# Minibinder variants against a gammaproteobacterial copper-binding protein

The target was a copper-binding protein from Gammaproteobacteria.

Target sequence: KPGTVHTVATAQAVGVITAIDTKENILTLDHEAIPAIKWPAMTMGFKVADPALLNGLTVGEKVDFELKIEGESQIIVAVKKSS

Starting binder sequence: SVLREFMKLVKKILEVIKKGKKEDVKKRLKKLVRDIKRLKKSGSEKEKKFFTIVEVNLKNMLKEFDSNKDSEKVIENLYAYFTFKHRILAEELQ

The predicted pose of the binder on its target:
Amino acid sequence: KPGTVHTVATAQAVGVITAIDTKENILTLDHEAIPAIKWPAMTMGFKVADPALLNGLTVGEKVDFELKIEGESQIIVAVKKSS
Amino acid sequence: SVLREFMKLVKKILEVIKKGKKEDVKKRLKKLVRDIKRLKKSGSEKEKKFFTIVEVNLKNMLKEFDSNKDSEKVIENLYAYFTFKHRILAEELQ
Repeated sequence: KPGTVHTVATAQAVGVITAIDTKENILTLDHEAIPAIKWPAMTMGFKVADPALLNGLTVGEKVDFELKIEGESQIIVAVKKSS
Repeated sequence: SVLREFMKLVKKILEVIKKGKKEDVKKRLKKLVRDIKRLKKSGSEKEKKFFTIVEVNLKNMLKEFDSNKDSEKVIENLYAYFTFKHRILAEELQ
């Protein structure tokens, strides 16, 4: 039998943008709890998979976003404005 | 490995947070940023990317200490961040 299989999981989340780092492509969000991955509400910066996802975003906007979880990494793969 | 060393550093800052002295947490967080920079230099390209994300997060939390009189919220956020990182790394490094 193969050893431990690395499972890729995704989670939907909601948060308010508190910072945008276009140099490192990191979006910082004050996000609501993400129960699917047992993650509490907190402010955290996430790497964005595609820099184009940052286009049109501004600090203070509430967004729906999708996290891809790959081992030790949590990467934003989709972002859309909540309104 | 650099990830195993990082996990030891995470355990250490969690211990400092549990003791509850805010100035000790801030002092330890500053040291951790320096340790992360050191680990990043000796890491693989994948590890450098991981530590860059950690470094940005920690620097942002340090700025919150400097600009926010509600240091308890900053410490709660640090605790959540590091407990999550510890969980993920423990699963990955098993």

All structures and outcomes described here were predicted by a model, and none was measured experimentally.

## 1. Variant F50V/A80R/Y81R

By the model, F50V/A80R/Y81R was far less likely to bind than the starting design, which remained the baseline. Binder Phe50 had rested against target Glu72, while Ala80 and Tyr81 in helix 4 had met target Met42 and Met44. The variant could not be placed reliably, perhaps because charged arginines suited this nonpolar patch poorly.

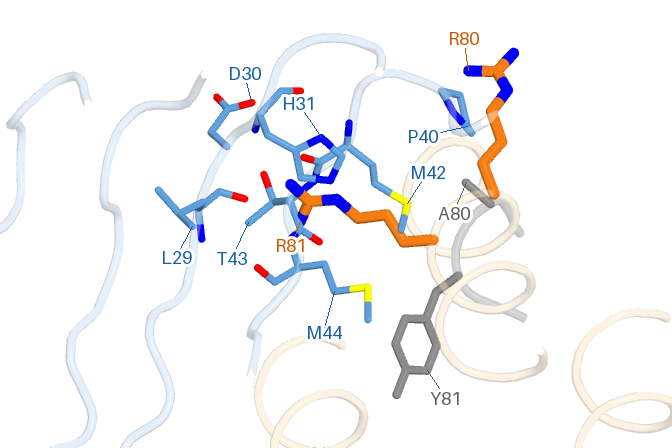
Y81R and A80R laid onto the earlier pose near target Met42 and Met44, with old side chains gray, new ones orange and target residues blue. These views use one predicted model apiece and draw its polar contacts as dashes; only those that persist from model to model count as bonds in the text.

## 2. Variant N57F/A80R

N57F/A80R also made binding far less likely in the model, and was dropped. Asn57, in binder helix 3, had hydrogen-bonded to the backbone of target Gly45, which a phenylalanine side chain cannot do. No dependable pose emerged, and the arginine at position 80 may have shared responsibility.

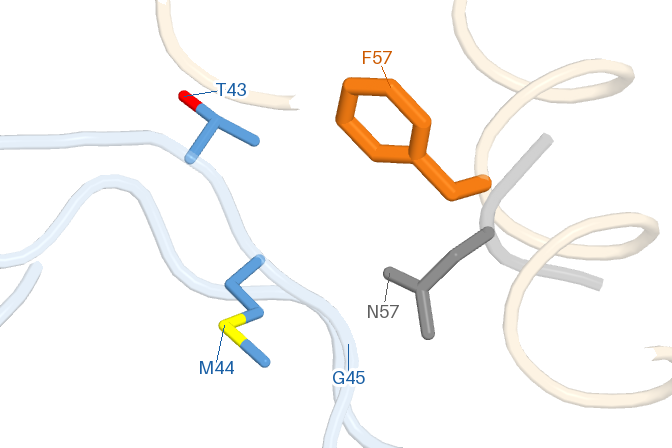
N57F beside target Thr43, Met44 and Gly45.

## 3. Variant K46N/V56R/A80W

The model rated K46N/V56R/A80W far less likely to bind than the baseline. Binder Lys46 had only grazed target Glu72, but Val56 and Ala80 had made nonpolar contacts with target Ile26 and Met42. Much larger side chains may have crowded these sites, although the pose was too uncertain to tell.

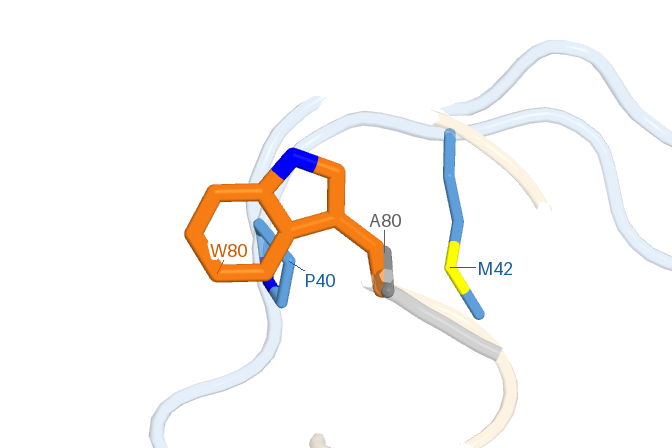
A80W laid onto the earlier pose, with target Pro40 and Met42.

## 4. Variant I53L/Y81F

Predicted binding became less likely with I53L/Y81F, so the baseline stood. Binder Leu53 kept the contact with target Ile26 but exchanged Lys47 for Phe46, and binder Phe81 reached target Met42 as well as Met44. Binder Asn57 stopped packing against target Gly45, suggesting that even conservative mutations could disturb the fit along this strand.

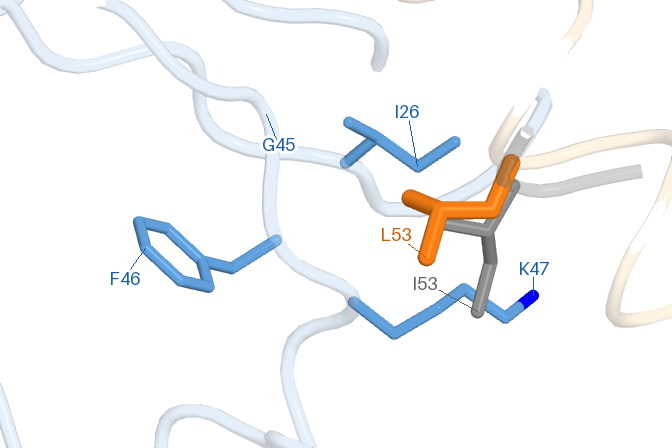
I53L among target Ile26, Gly45, Phe46 and Lys47.

## 5. Variant M7L/S67K

M7L/S67K left the modelled likelihood of binding essentially unchanged and was not adopted. Neither binder position, one in helix 1 and the other in a loop, touched the target consistently before or after mutation. A new contact between binder Leu89 and target Glu72 brought no evident benefit.

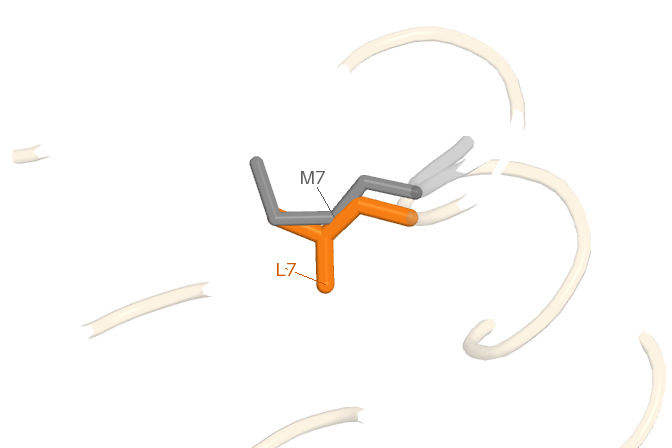
M7L, with no target residue near enough to be drawn.

## 6. Variant N57M/A80G

With N57M/A80G, the binder was far less likely to bind by the model, and the baseline was kept. No reliable pose was found. Methionine could not reproduce the hydrogen bond from Asn57 to target Gly45, while glycine removed the methyl group facing target Met42 and may have loosened helix 4.

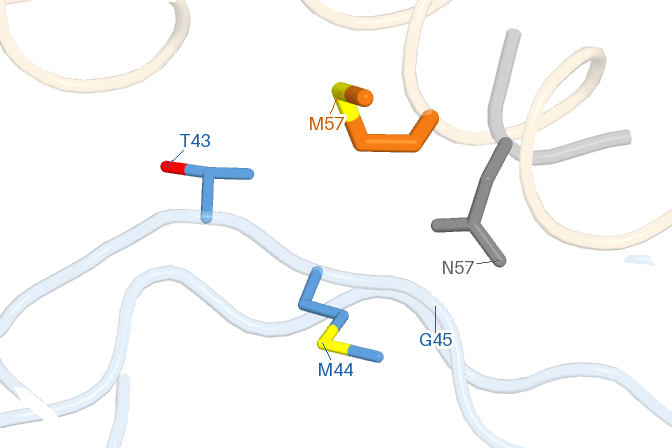
N57M next to target Thr43, Met44 and Gly45.

## 7. Variant F84L/K85S

F84L/K85S was more likely to bind, by the model, and became the baseline. Binder Phe84 had lain against target Trp39 and Gln74, whereas Leu84 met Trp39 and Met42. Lys85 had brushed target Met44, Glu72 and Gln74; Ser85 made no lasting contact. Elsewhere, binder Asn60 gained a hydrogen bond to target Thr28. Smaller side chains may have let helix 4 settle better, but neither mutation was tested alone.

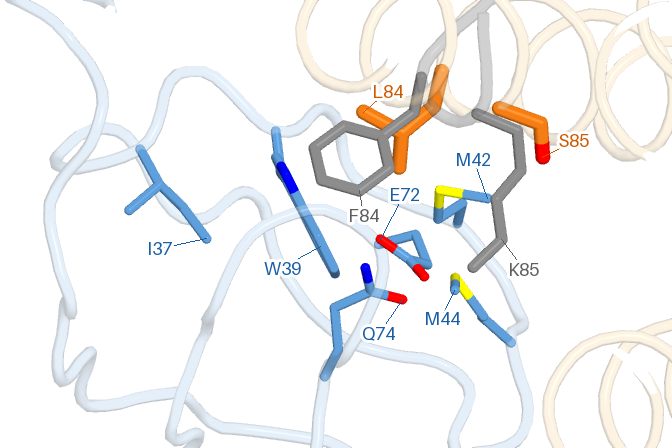
F84L and K85S with target Trp39, Met42, Met44, Glu72 and Gln74.

## 8. Variant N77P/Y81S

The model judged N77P/Y81S far less likely to bind than the new baseline, and it was discarded. Binder Asn77 had hydrogen-bonded to the backbone of target Thr43, and Tyr81 had covered target Met42 and Met44. Proline may have distorted helix 4, and serine offered little nonpolar surface. The variant had no well-defined pose.

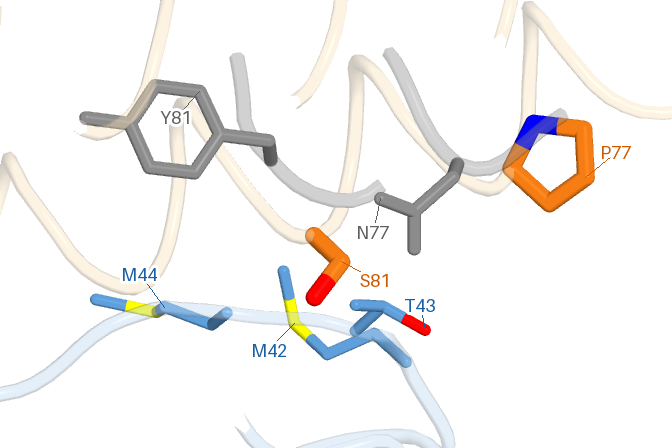
N77P and Y81S laid onto the earlier pose, with target Met42, Thr43 and Met44.

## 9. Variant K46R/N57K/R87P

K46R/N57K/R87P was likewise far less likely to bind in the prediction and was set aside. Binder Lys46 had been peripheral, but Asn57 had hydrogen-bonded to the target backbone at Gly45, and Arg87 in helix 5 at Ile37 and Lys38. Disrupting these bonds could explain why no trustworthy pose remained.

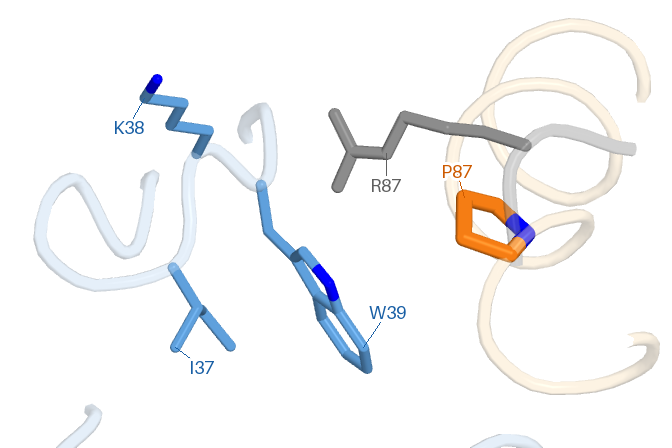
R87P laid onto the earlier pose, with target Ile37, Lys38 and Trp39.

## 10. Variant K46H/I88L

Binding was predicted to be far less likely for K46H/I88L, leaving the baseline in place. Binder His46 lost the faint contact with target Glu72, while Leu88 kept the isoleucine's contact with Glu72 and added Gly71. The binder moved: its Asn77 packed against target Met42 instead of Thr43, Ala80 left Met42, and Arg87 lost its bond to target Lys38. This rearrangement may have outweighed the added contact.

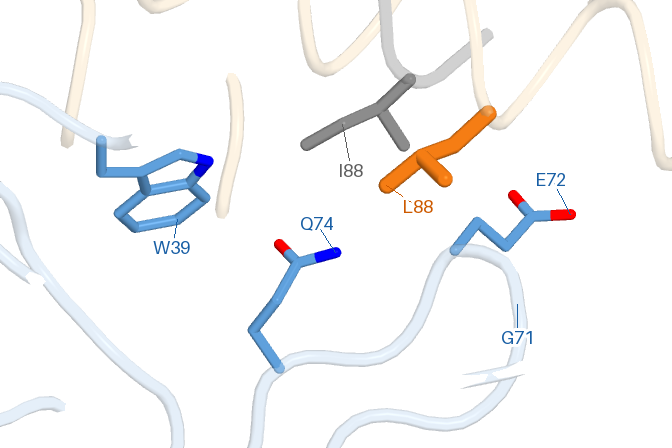
I88L with target Trp39, Gly71, Glu72 and Gln74.

## 11. Variant N77F/L84K

N77F/L84K proved far less likely to bind by the model and was not retained. Phenylalanine could not replace the hydrogen bond from binder Asn77 to target Thr43, and lysine put a charge where Leu84 had met target Trp39 and Met42. Either could account for the lack of a credible pose.

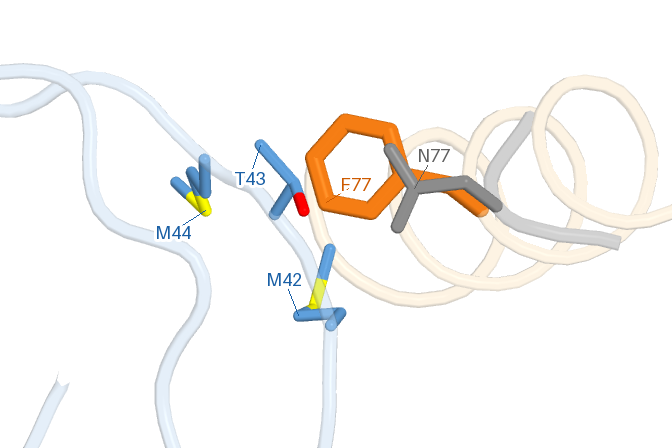
N77F laid onto the earlier pose, with target Met42, Thr43 and Met44.

## 12. Variant N57Y/I88H

For N57Y/I88H, the model again found binding far less likely, and the baseline held. Binder Ile88 had leaned on target Glu72, and Asn57 had bonded to target Gly45. As with the earlier replacements of Asn57, the pose became indeterminate. A short amide may fit this backbone site best, though every such variant carried other mutations.

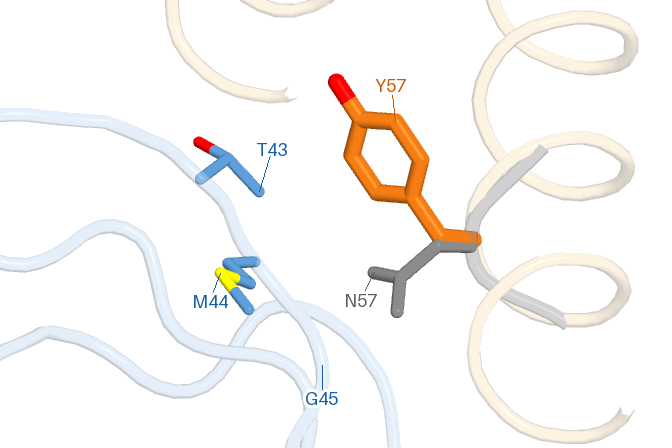
N57Y laid onto the earlier pose, with target Thr43, Met44 and Gly45.

## 13. Variant K46P/M61R/L84V

The model rated K46P/M61R/L84V more likely to bind, and it replaced the baseline. Binder Met61 had scarcely reached target Thr43, whereas Arg61 hydrogen-bonded to its backbone and lay against Met42. Arginine suits such a site by pairing a long aliphatic stem with a hydrogen-bonding tip. Val84 kept target Trp39 but not Met42, and Pro46 made no persistent contact.

The pose changed, bringing binder Ile53 against target Gly45 and Phe46, and binder Asn57 against target Met44. Binder Phe50, Val56 and Asn60 lost their respective interactions with target Glu72, Ile26 and Thr28. The individual mutations' contributions were not separated.

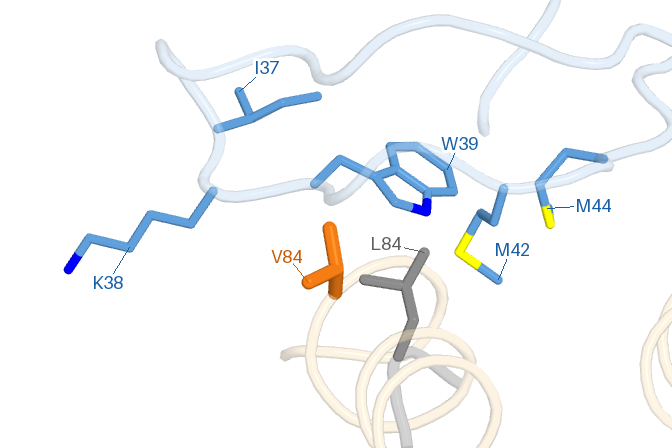
L84V with target Ile37, Lys38, Trp39, Met42 and Met44.

## 14. Variant K30R/V84L/R87D

K30R/V84L/R87D was less likely to bind than this baseline, by the model, and was dropped. Binder position 30 stayed clear of the target, and Leu84 still met target Trp39. Asp87, like the arginine, only skimmed target Glu72, now also grazing Gly71, but its negative charge may have been repelled. Hydrogen bonds from binder Lys73 and Ser85 to target Ala41 and Gln74 disappeared, as did binder Ile88's contact with target Gly71.

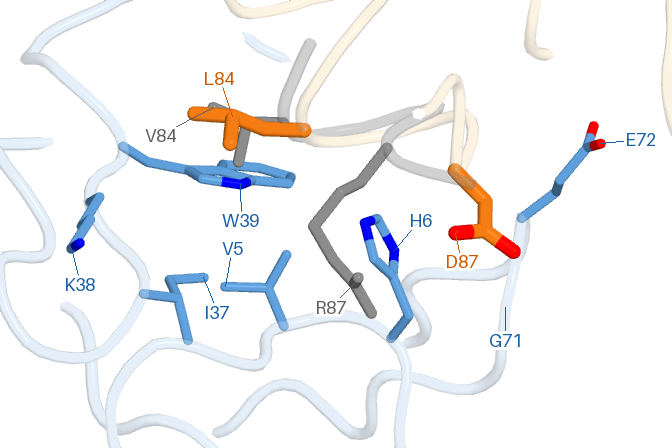
V84L and R87D with target Ile37, Lys38, Trp39, Gly71 and Glu72.

## 15. Variant V56H/V84L

V56H/V84L made predicted binding far less likely, so the baseline was unchanged. Binder Val56 had been in only marginal contact, whereas His56 pressed against target Ile26 and hydrogen-bonded to Thr28; Leu84 retained target Trp39. The binder shifted, and its Glu92 reached target Gly71, but Ile53 left target Gly45 and Phe46, and Arg61 left Met42. The new contacts apparently did not compensate for this packing.

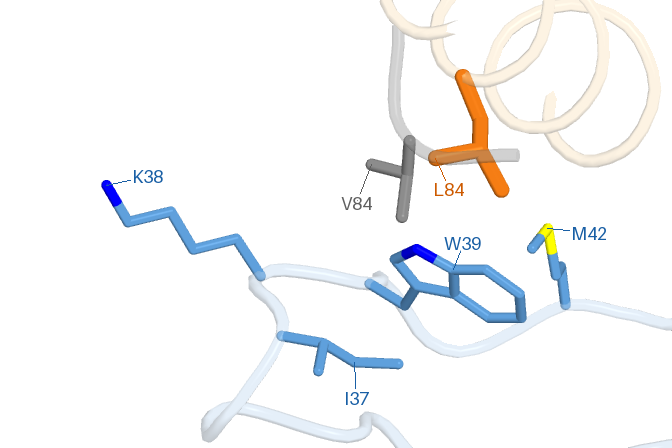
V84L with target Ile37, Lys38, Trp39 and Met42.

## 16. Variant R61F/V84M

By the model, R61F/V84M was far less likely to bind and was not carried forward. Binder Phe61 only brushed target Met44, forfeiting the arginine's packing against Met42 and bond to Thr43. Met84 still touched target Trp39, but binder Lys73 lost its bond to target Ala41. The lost backbone hydrogen bonds offered a plausible explanation, though an effect of Met84 could not be excluded.

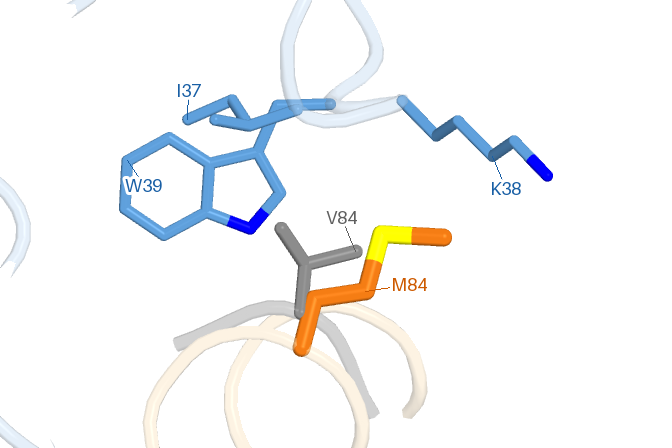
V84M with target Ile37, Lys38 and Trp39.

## Final design and target preferences

The best design was variant 13, which differed from the start by K46P/M61R/F84V/K85S. The model gave it a confident interface and rated it far more likely to bind than the starting design.

Final binder sequence: SVLREFMKLVKKILEVIKKGKKEDVKKRLKKLVRDIKRLKKSGSEPEKKFFTIVEVNLKNRLKEFDSNKDSEKVIENLYAYFTVSHRILAEELQ

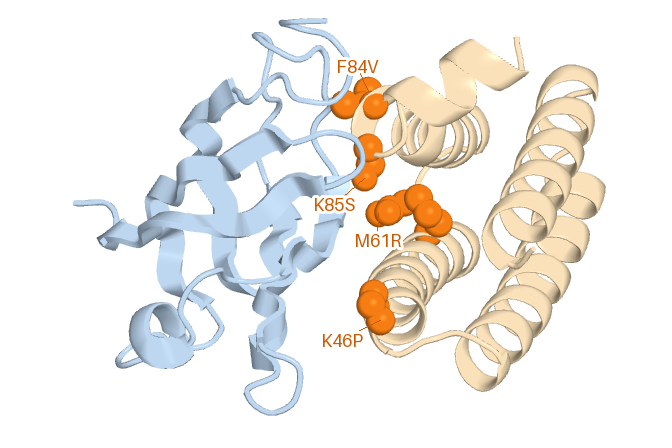
The final complex, with the target pale blue, the binder pale orange and side chains differing from the start as orange spheres.

The predictions favored polar side chains that hydrogen-bond to the target's exposed backbone: binder Asn57 to Gly45, Arg61 to Thr43 and Lys73 to Ala41. Packing surrounded these bonds, with branched Ile53 on target Ile26 and Phe46, Asn77 on Met42, small Ala80 on Pro40, aromatic Tyr81 on Met44 and compact Val84 on Trp39. At the edge, small polar Ser85 bonded to target Gln74, while binder His86 and the backbone of Ile88 and Leu89 engaged target Glu72.

The model disfavored variants that replaced binder Asn57, Asn77 or Ala80, enlarged Val56, or put charge at positions 81 or 84. Leucine at 84 appeared in an improved variant, but variants that enlarged Val84 in the later pose all fared worse. Because mutations were always combined, these preferences remained inferences. Overall, the predictions favored preserving the fit along target Trp39 to Phe46 over adding peripheral contacts that displaced it.